Designing a nanobody against chloramphenicol acetyltransferase

The target is bacterial chloramphenicol acetyltransferase: MKQSQETLFSKIDIESWERKEYFLHYYNDVRCTYSVTVNVDITEVYNRVKYQSLRLYPTLIWWIANTVNHFEFLRFNHDEDGNIGYYDEINPSFTFMPPNSEKFYVLWCEYDRSFKAFYDRCVEVMDIFNTSKMFPMLDMPRNCFDISSVPWIEFTSFNLNVFSTGTHLPPIFTTGELIKENGRVKLPFSLQVHHAVCDGYHAGQFFAYLQKFADKASDWMKH

The starting nanobody, with both chains numbered sequentially: QVQLQESGGGLVQAGGSLRLSCAASGSTSNITVTGWYRQAPGKEREQVAGIESDGSTAYADSVKGRFTISRDNDTVYLQMNSLKPEDTAVYYCAANTPLPGLLGRARLYWGQGTQVTVSS

Computed backbone of the complex, before any changes:
Amino acid sequence: MKQSQETLFSKIDIESWERKEYFLHYYNDVRCTYSVTVNVDITEVYNRVKYQSLRLYPTLIWWIANTVNHFEFLRFNHDEDGNIGYYDEINPSFTFMPPNSEKFYVLWCEYDRSFKAFYDRCVEVMDIFNTSKMFPMLDMPRNCFDISSVPWIEFTSFNLNVFSTGTHLPPIFTTGELIKENGRVKLPFSLQVHHAVCDGYHAGQFFAYLQKFADKASDWMKH
Amino acid sequence: QVQLQESGGGLVQAGGSLRLSCAASGSTSNITVTGWYRQAPGKEREQVAGIESDGSTAYADSVKGRFTISRDNDTVYLQMNSLKPEDTAVYYCAANTPLPGLLGRARLYWGQGTQVTVSS
Repeated sequence: MKQSQETLFSKIDIESWERKEYFLHYYNDVRCTYSVTVNVDITEVYNRVKYQSLRLYPTLIWWIANTVNHFEFLRFNHDEDGNIGYYDEINPSFTFMPPNSEKFYVLWCEYDRSFKAFYDRCVEVMDIFNTSKMFPMLDMPRNCFDISSVPWIEFTSFNLNVFSTGTHLPPIFTTGELIKENGRVKLPFSLQVHHAVCDGYHAGQFFAYLQKFADKASDWMKH
Repeated sequence: QVQLQESGGGLVQAGGSLRLSCAASGSTSNITVTGWYRQAPGKEREQVAGIESDGSTAYADSVKGRFTISRDNDTVYLQMNSLKPEDTAVYYCAANTPLPGLLGRARLYWGQGTQVTVSS
């Protein structure tokens, strides 16, 4: 994985880009982000996690990251020089609250197409904080997107209002408290995106793929 | 954006003391955590102490009670008492600052390191 560097960045030639006018409109003129919240049925993921005695959160992180890495429109960013483009692969950055702490930390884990490889690495990263008396100090790569977890809130809508430059292109995910009813386990799931790179059609594709992949949990969580 | 310069290393007999300094310069007002790390030959770099911007401190078990981290403005100190031969390492200062953009991403800056050698 160290061989797969964040520098695998494909610059967009804005002048020849078929999306040029939509991009410039939402990036410069409107500066528009939006959030969509859906209850995703994760029953198969949840059951498999319990059956294999796994942790849910690192499993959810991979599930999200796998879906993100399937879609180019979720991997747009700026390089070090400020050029617009997309990464071939991006890593999940996620919030973590150590036991008996009221402080959140932001961790990250290098993505891997293998669920098991990613899961083992992600658990190791989290366990450093669970057993460590030290403050985490991480050097995060530029090719990241964000996951936040608020497992204490069964939200029906979640919106993150950022009153800065409005140029943050990577997606932002927030997950809520599980809903267990009628034999199903559902997860409140918020997707926040920049309209310059992601339209409602793209958000629909994301959720369709996300749900389809959750239903096939036994396939990607094999021993 | 942030430069870190360590000083205060050297050769000391077991049971002795050293005080390391880490002077920060550049855009230092945003530093959220400063830490001391050490790396012995053939070993991975490990964190031995840290201090947050609010003054909270933390220590590795191997140095707790012997090392004290403190801060005065843009300089972070590591007072090392009761030194043991196993404390021999290159000691690095490190600092996290927020990256521009969203949600708590951090950049890590390193000093060049200072050698501490504890003779038996």

All structures and binding outcomes here are computer predictions, not measurements.

What does T57V do in the nanobody's CDR2? The replacement is predicted to be neutral, so the starting nanobody remains the parent sequence. Valine is about the size of threonine, and either one only grazes the target's F135, which suggests that the hydroxyl matters little here.

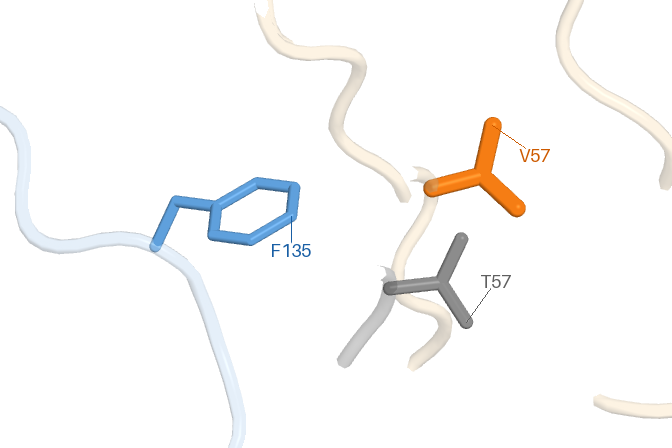
T57V beside F135, with the old side chain in gray, the new one in orange and the target in blue. The close-ups each come from a single predicted structure, whose polar contacts are dashed; the text goes by what most predictions agree on, which may be fewer bonds.

How does Y59H, also in CDR2, compare? Predicted binding is unchanged, and the replacement is not kept. Histidine, like tyrosine, merely brushes the target's M134, so the smaller ring seems to have little to gain or lose.

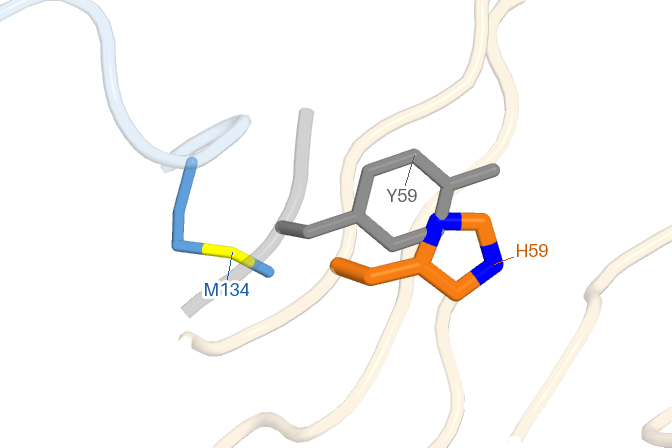
Y59H with the target's M134.

What happens with A95M/L102F/R105G/L108F in CDR3? Predicted binding is greatly reduced, and the parent sequence stays. This design cannot be placed reliably on the target, so only the old contacts offer clues. A95 lies at the edge of the target's M137, L102 rests against its L160, V162, H168 and I172, R105 forms a salt bridge with its D146, and L108 lies on its M137 and D139. Added bulk or lost contacts could be responsible, but no replacement can be singled out.

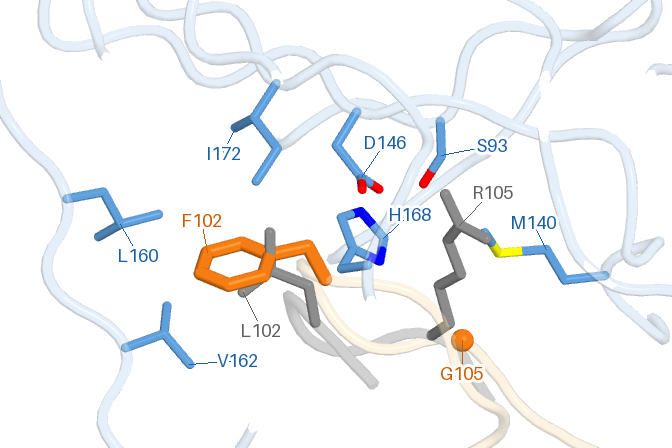
L102F and R105G with target residues including M140, D146, L160, V162, H168 and I172.

What is the effect of V33F in CDR1? It is predicted to be deleterious and is dropped. Valine nestles against the target's F135 and M137, whereas the phenylalanine design has no dependable modelled pose. The ring may be too large for that space.

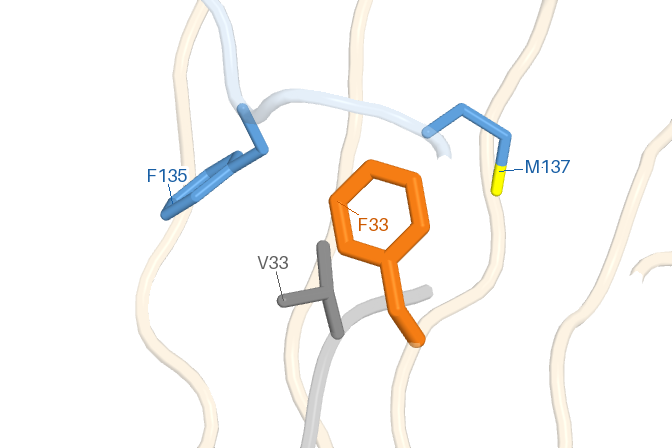
V33F with the target's F135 and M137.

How does T34R/D54S/N96I/R105W, spread over all three CDRs, fare? The set is predicted to be strongly deleterious and is discarded. No trustworthy complex emerges to show why. Isoleucine lacks the amide of N96, which hydrogen bonds to the backbone of the target's L138, and tryptophan cannot replace the salt bridge from R105 to the target's D146. T34 and D54 have little contact to lose, though their replacements may also contribute.

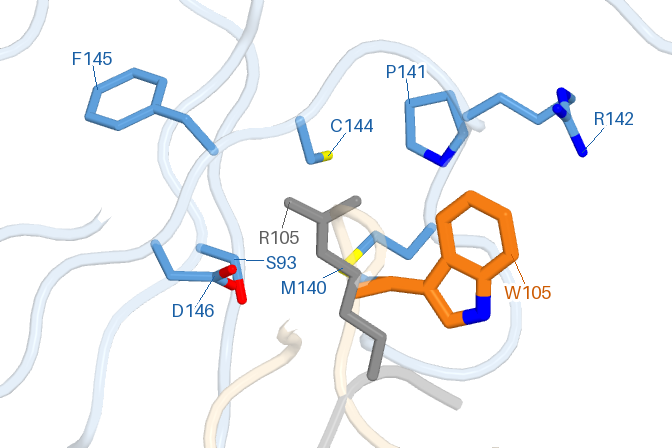
R105W with target residues including M140, R142, C144 and D146.

What comes of D54E alone in CDR2? Predicted binding is essentially unchanged, and the parent sequence keeps its aspartate. The replacement preserves the charge and adds reach, but neither side chain holds a consistent contact with the target in this comparison.

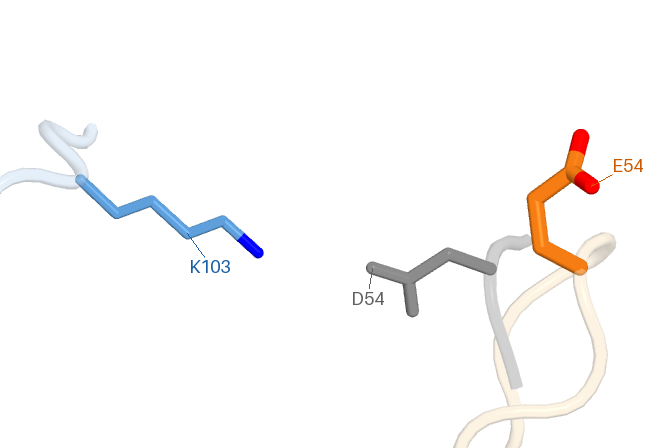
D54E with the target's K103.

What does V33T/L102A/R105G/R107K do across CDR1 and CDR3? Predicted binding is improved, and this design becomes the parent sequence. T33, similar in shape to valine, still sits against the target's F135 and M137. A102 gives up leucine's contacts, while the nanobody's neighboring L103 moves from the target's D146 to its V162 and H168. G105 loses arginine's salt bridge, and the nanobody's A94 gains contact with the target's M137.

R107 had been close to the target's positively charged R142, whereas K107 lies lightly against its L138 and D139. Less repulsion and a resettled loop may explain the gain, although no one replacement can take the credit. R105G also appeared in a design that fared very poorly, which shows how little a combined result says about each part.

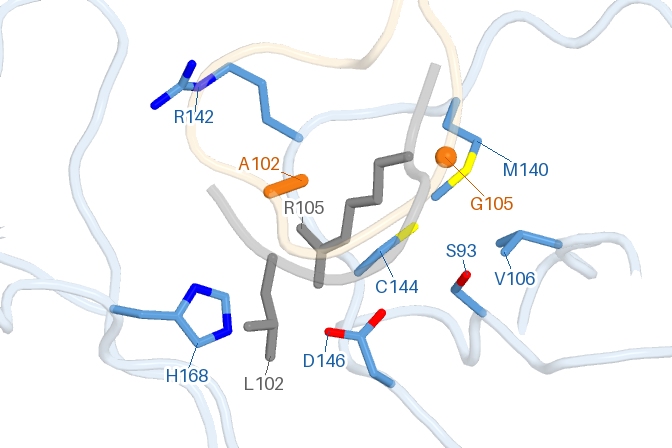
R105G and L102A with target residues including V106, M140, C144, D146 and H168.

How does the new parent sequence respond to T34F in CDR1? The replacement is predicted to be neutral and is not retained. Despite its size, phenylalanine only skims the target's M137, as threonine does. The backbone of the nanobody's G101 gains a hydrogen bond to the target's H168 while T33 loses its packing on the target's F135, and these shifts may offset each other.

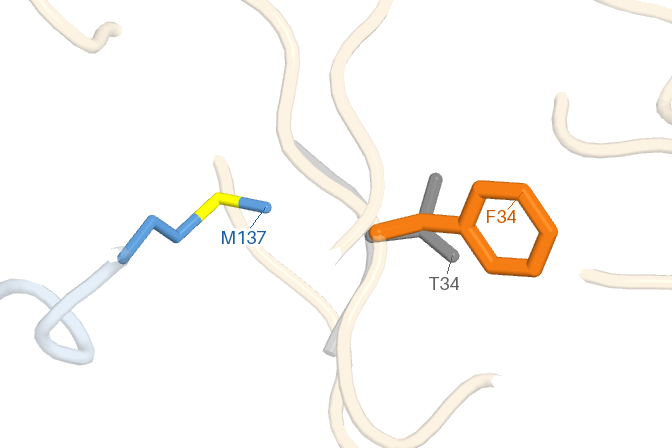
T34F with the target's M137.

What follows from N96D in CDR3? Predicted binding is reduced, so asparagine stays. N96 lies against the target's M137 and hydrogen bonds to the backbone of its L138, while D96 makes only glancing contact with the target's P136 and M137. Aspartate lacks the amide's hydrogen bond donor and brings a charge next to a nonpolar side chain, either of which could explain the result. A salt bridge from the nanobody's D61 to the target's K133 also disappears.

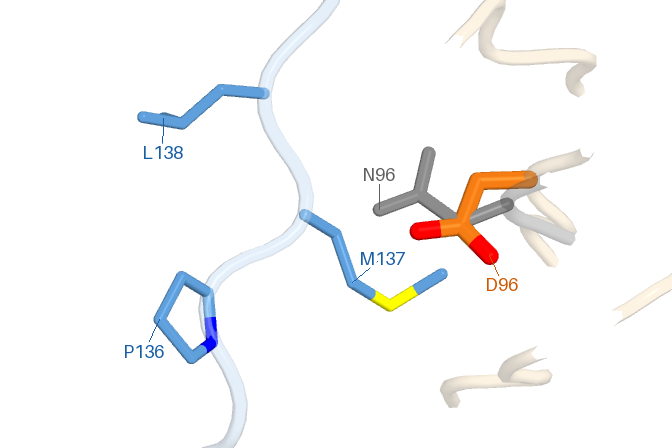
N96D with the target's P136, M137 and L138.

What about G104N, further along CDR3? This replacement is predicted to be beneficial and joins the parent sequence. Glycine hardly reaches the target's V106 and M140, but asparagine packs against V106 and hydrogen bonds to the target's D146. The amide probably helps by giving that acidic residue a polar partner, a role R105 played in the starting nanobody. The nanobody's L103 also returns to D146 and leaves the target's H168.

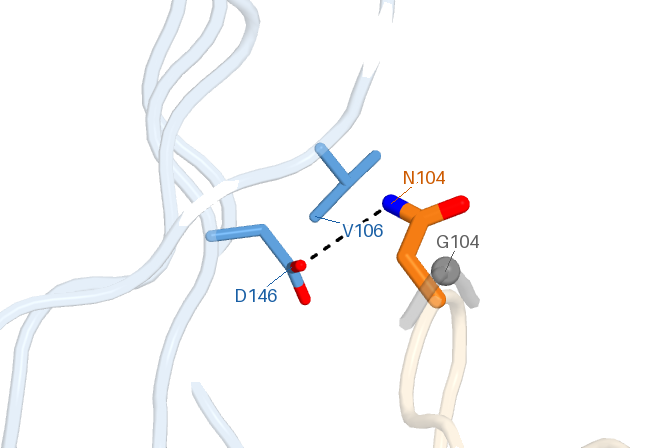
G104N with the target's V106 and D146.

How does E52L in CDR2 turn out? It is predicted to be deleterious, and the parent sequence is unaltered. Both side chains lie against the target's F135, but only glutamate forms a salt bridge with its K103. Losing that charge pair is the likeliest cause. The nanobody's T33 also slips off F135, and a new hydrogen bond from its Q47 to the F135 backbone apparently does not compensate.

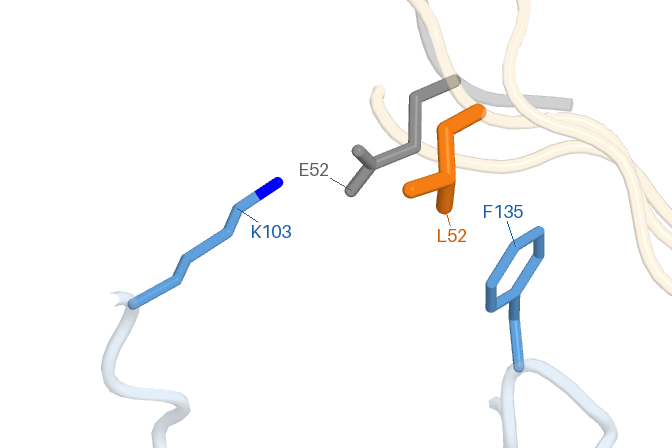
E52L with the target's K103 and F135.

What is the result of T34K/S56F/P100T/L108F, across the three CDRs? Predicted binding is sharply reduced, and none of these replacements is carried forward. The design's position on the target is too uncertain to reveal new contacts. In the parent sequence, T34 and S56 are peripheral, the backbone of P100 hydrogen bonds to the target's R142, and L108 fits against its M137 and D139. Removing proline could loosen the loop, and F108 could crowd the interface. L108F has now appeared in two designs with large predicted losses, but never alone, so it is only a suspect.

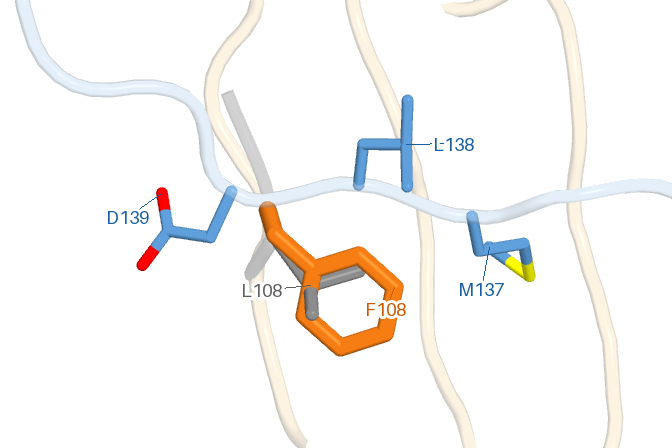
L108F laid onto the earlier design's pose, with the target's M137, L138 and D139.

What does N104K do in CDR3? The replacement is predicted to be deleterious, so N104 remains. Lysine still contacts the target's V106, but it hydrogen bonds to the target's S148 in place of D146. A positive charge might seem a natural partner for aspartate, yet no salt bridge forms in the model. Asparagine's shorter reach appears to suit the geometry better.

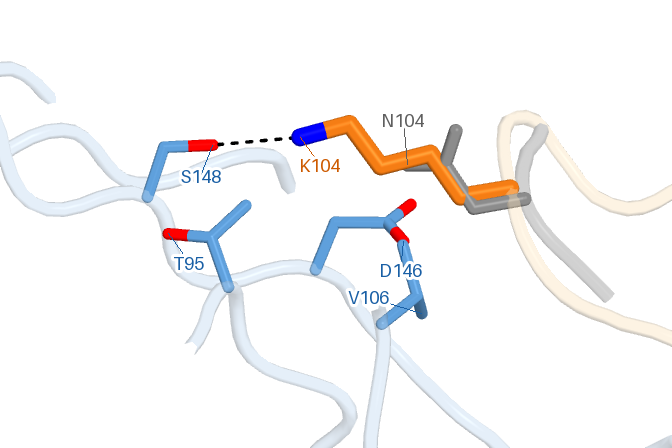
N104K with the target's T95, V106, D146 and S148.

How does A106T in CDR3 compare with the parent sequence? Predicted binding is improved, and threonine is carried forward. Both residues make a backbone-to-backbone hydrogen bond with the target's M140. Where alanine simply rests on the target's L138, threonine hydrogen bonds to its backbone, so the added hydroxyl plausibly accounts for the gain. The nanobody's L108 now packs against L138 too, and its G101 gains a backbone hydrogen bond to the target's H168.

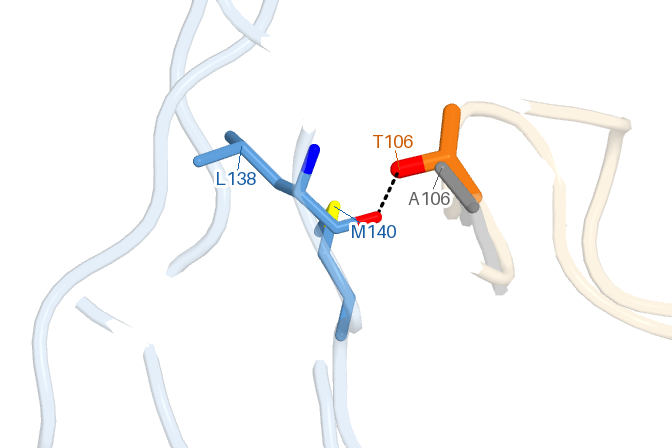
A106T with the target's L138 and M140.

What happens with T34N/S56D/N96L/L99D, involving all three CDRs? Together they are predicted to be deleterious and are set aside. D56 and D99 form new salt bridges with the target's K103 and R142, respectively, while N34 remains marginal. L96 keeps contact with the target's M137 but cannot make asparagine's hydrogen bond to the L138 backbone. The nanobody's L103 and N104 also lose their hold on the target's D146. These losses seem to outweigh the new charge pairs, though the individual effects cannot be separated.

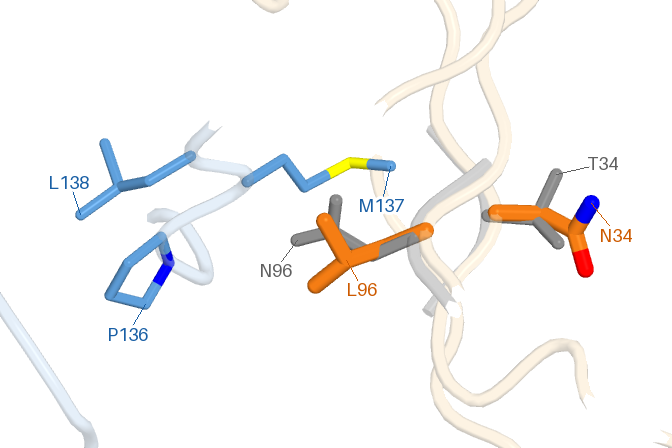
N96L and T34N with the target's P136, M137 and L138.

The best design overall carries V33T/L102A/G104N/R105G/A106T/R107K. Its modelled interface is confident, and its predicted binding is greatly improved over the starting nanobody.

Its sequence is: QVQLQESGGGLVQAGGSLRLSCAASGSTSNITTTGWYRQAPGKEREQVAGIESDGSTAYADSVKGRFTISRDNDTVYLQMNSLKPEDTAVYYCAANTPLPGALNGTKLYWGQGTQVTVSS

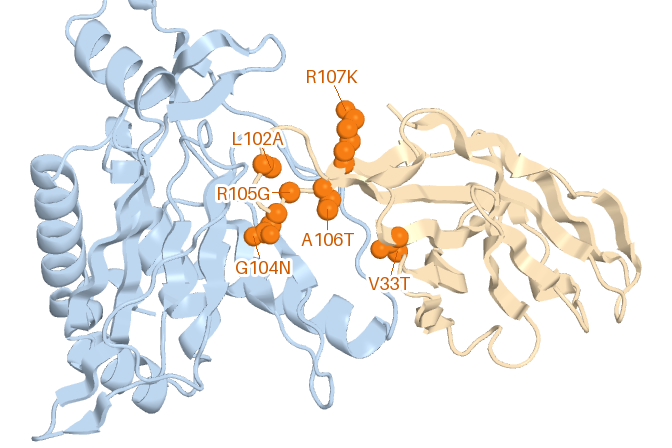
The whole final complex, with the target in pale blue, the nanobody in pale orange and the side chains that differ from the start as orange spheres.

For this target, the predictions favor a close fit along the loop from M134 to M140. The nanobody covers it with a compact side chain at 33, Y37 and Q47 from the framework, A58 from CDR2 and L108 from CDR3. Short polar side chains at N96 and T106 hydrogen bond to the target's L138 backbone. An acidic E52 pairs with the target's K103, joined by D54 in the final model. The nanobody's L103 supplies nonpolar contact with the target's V162 and I172, and its N104 offers an amide to the target's D146.

The predictions argue against phenylalanine at nanobody position 33, leucine at 52, aspartate at 96 and lysine at 104, and more tentatively against phenylalanine at 108. The single replacements tried at 34, 54, 57 and 59 make little difference. Overall, the predictions favor well-placed hydrogen bonds and preserved packing over extra bulk, or over new salt bridges gained at the cost of existing contacts.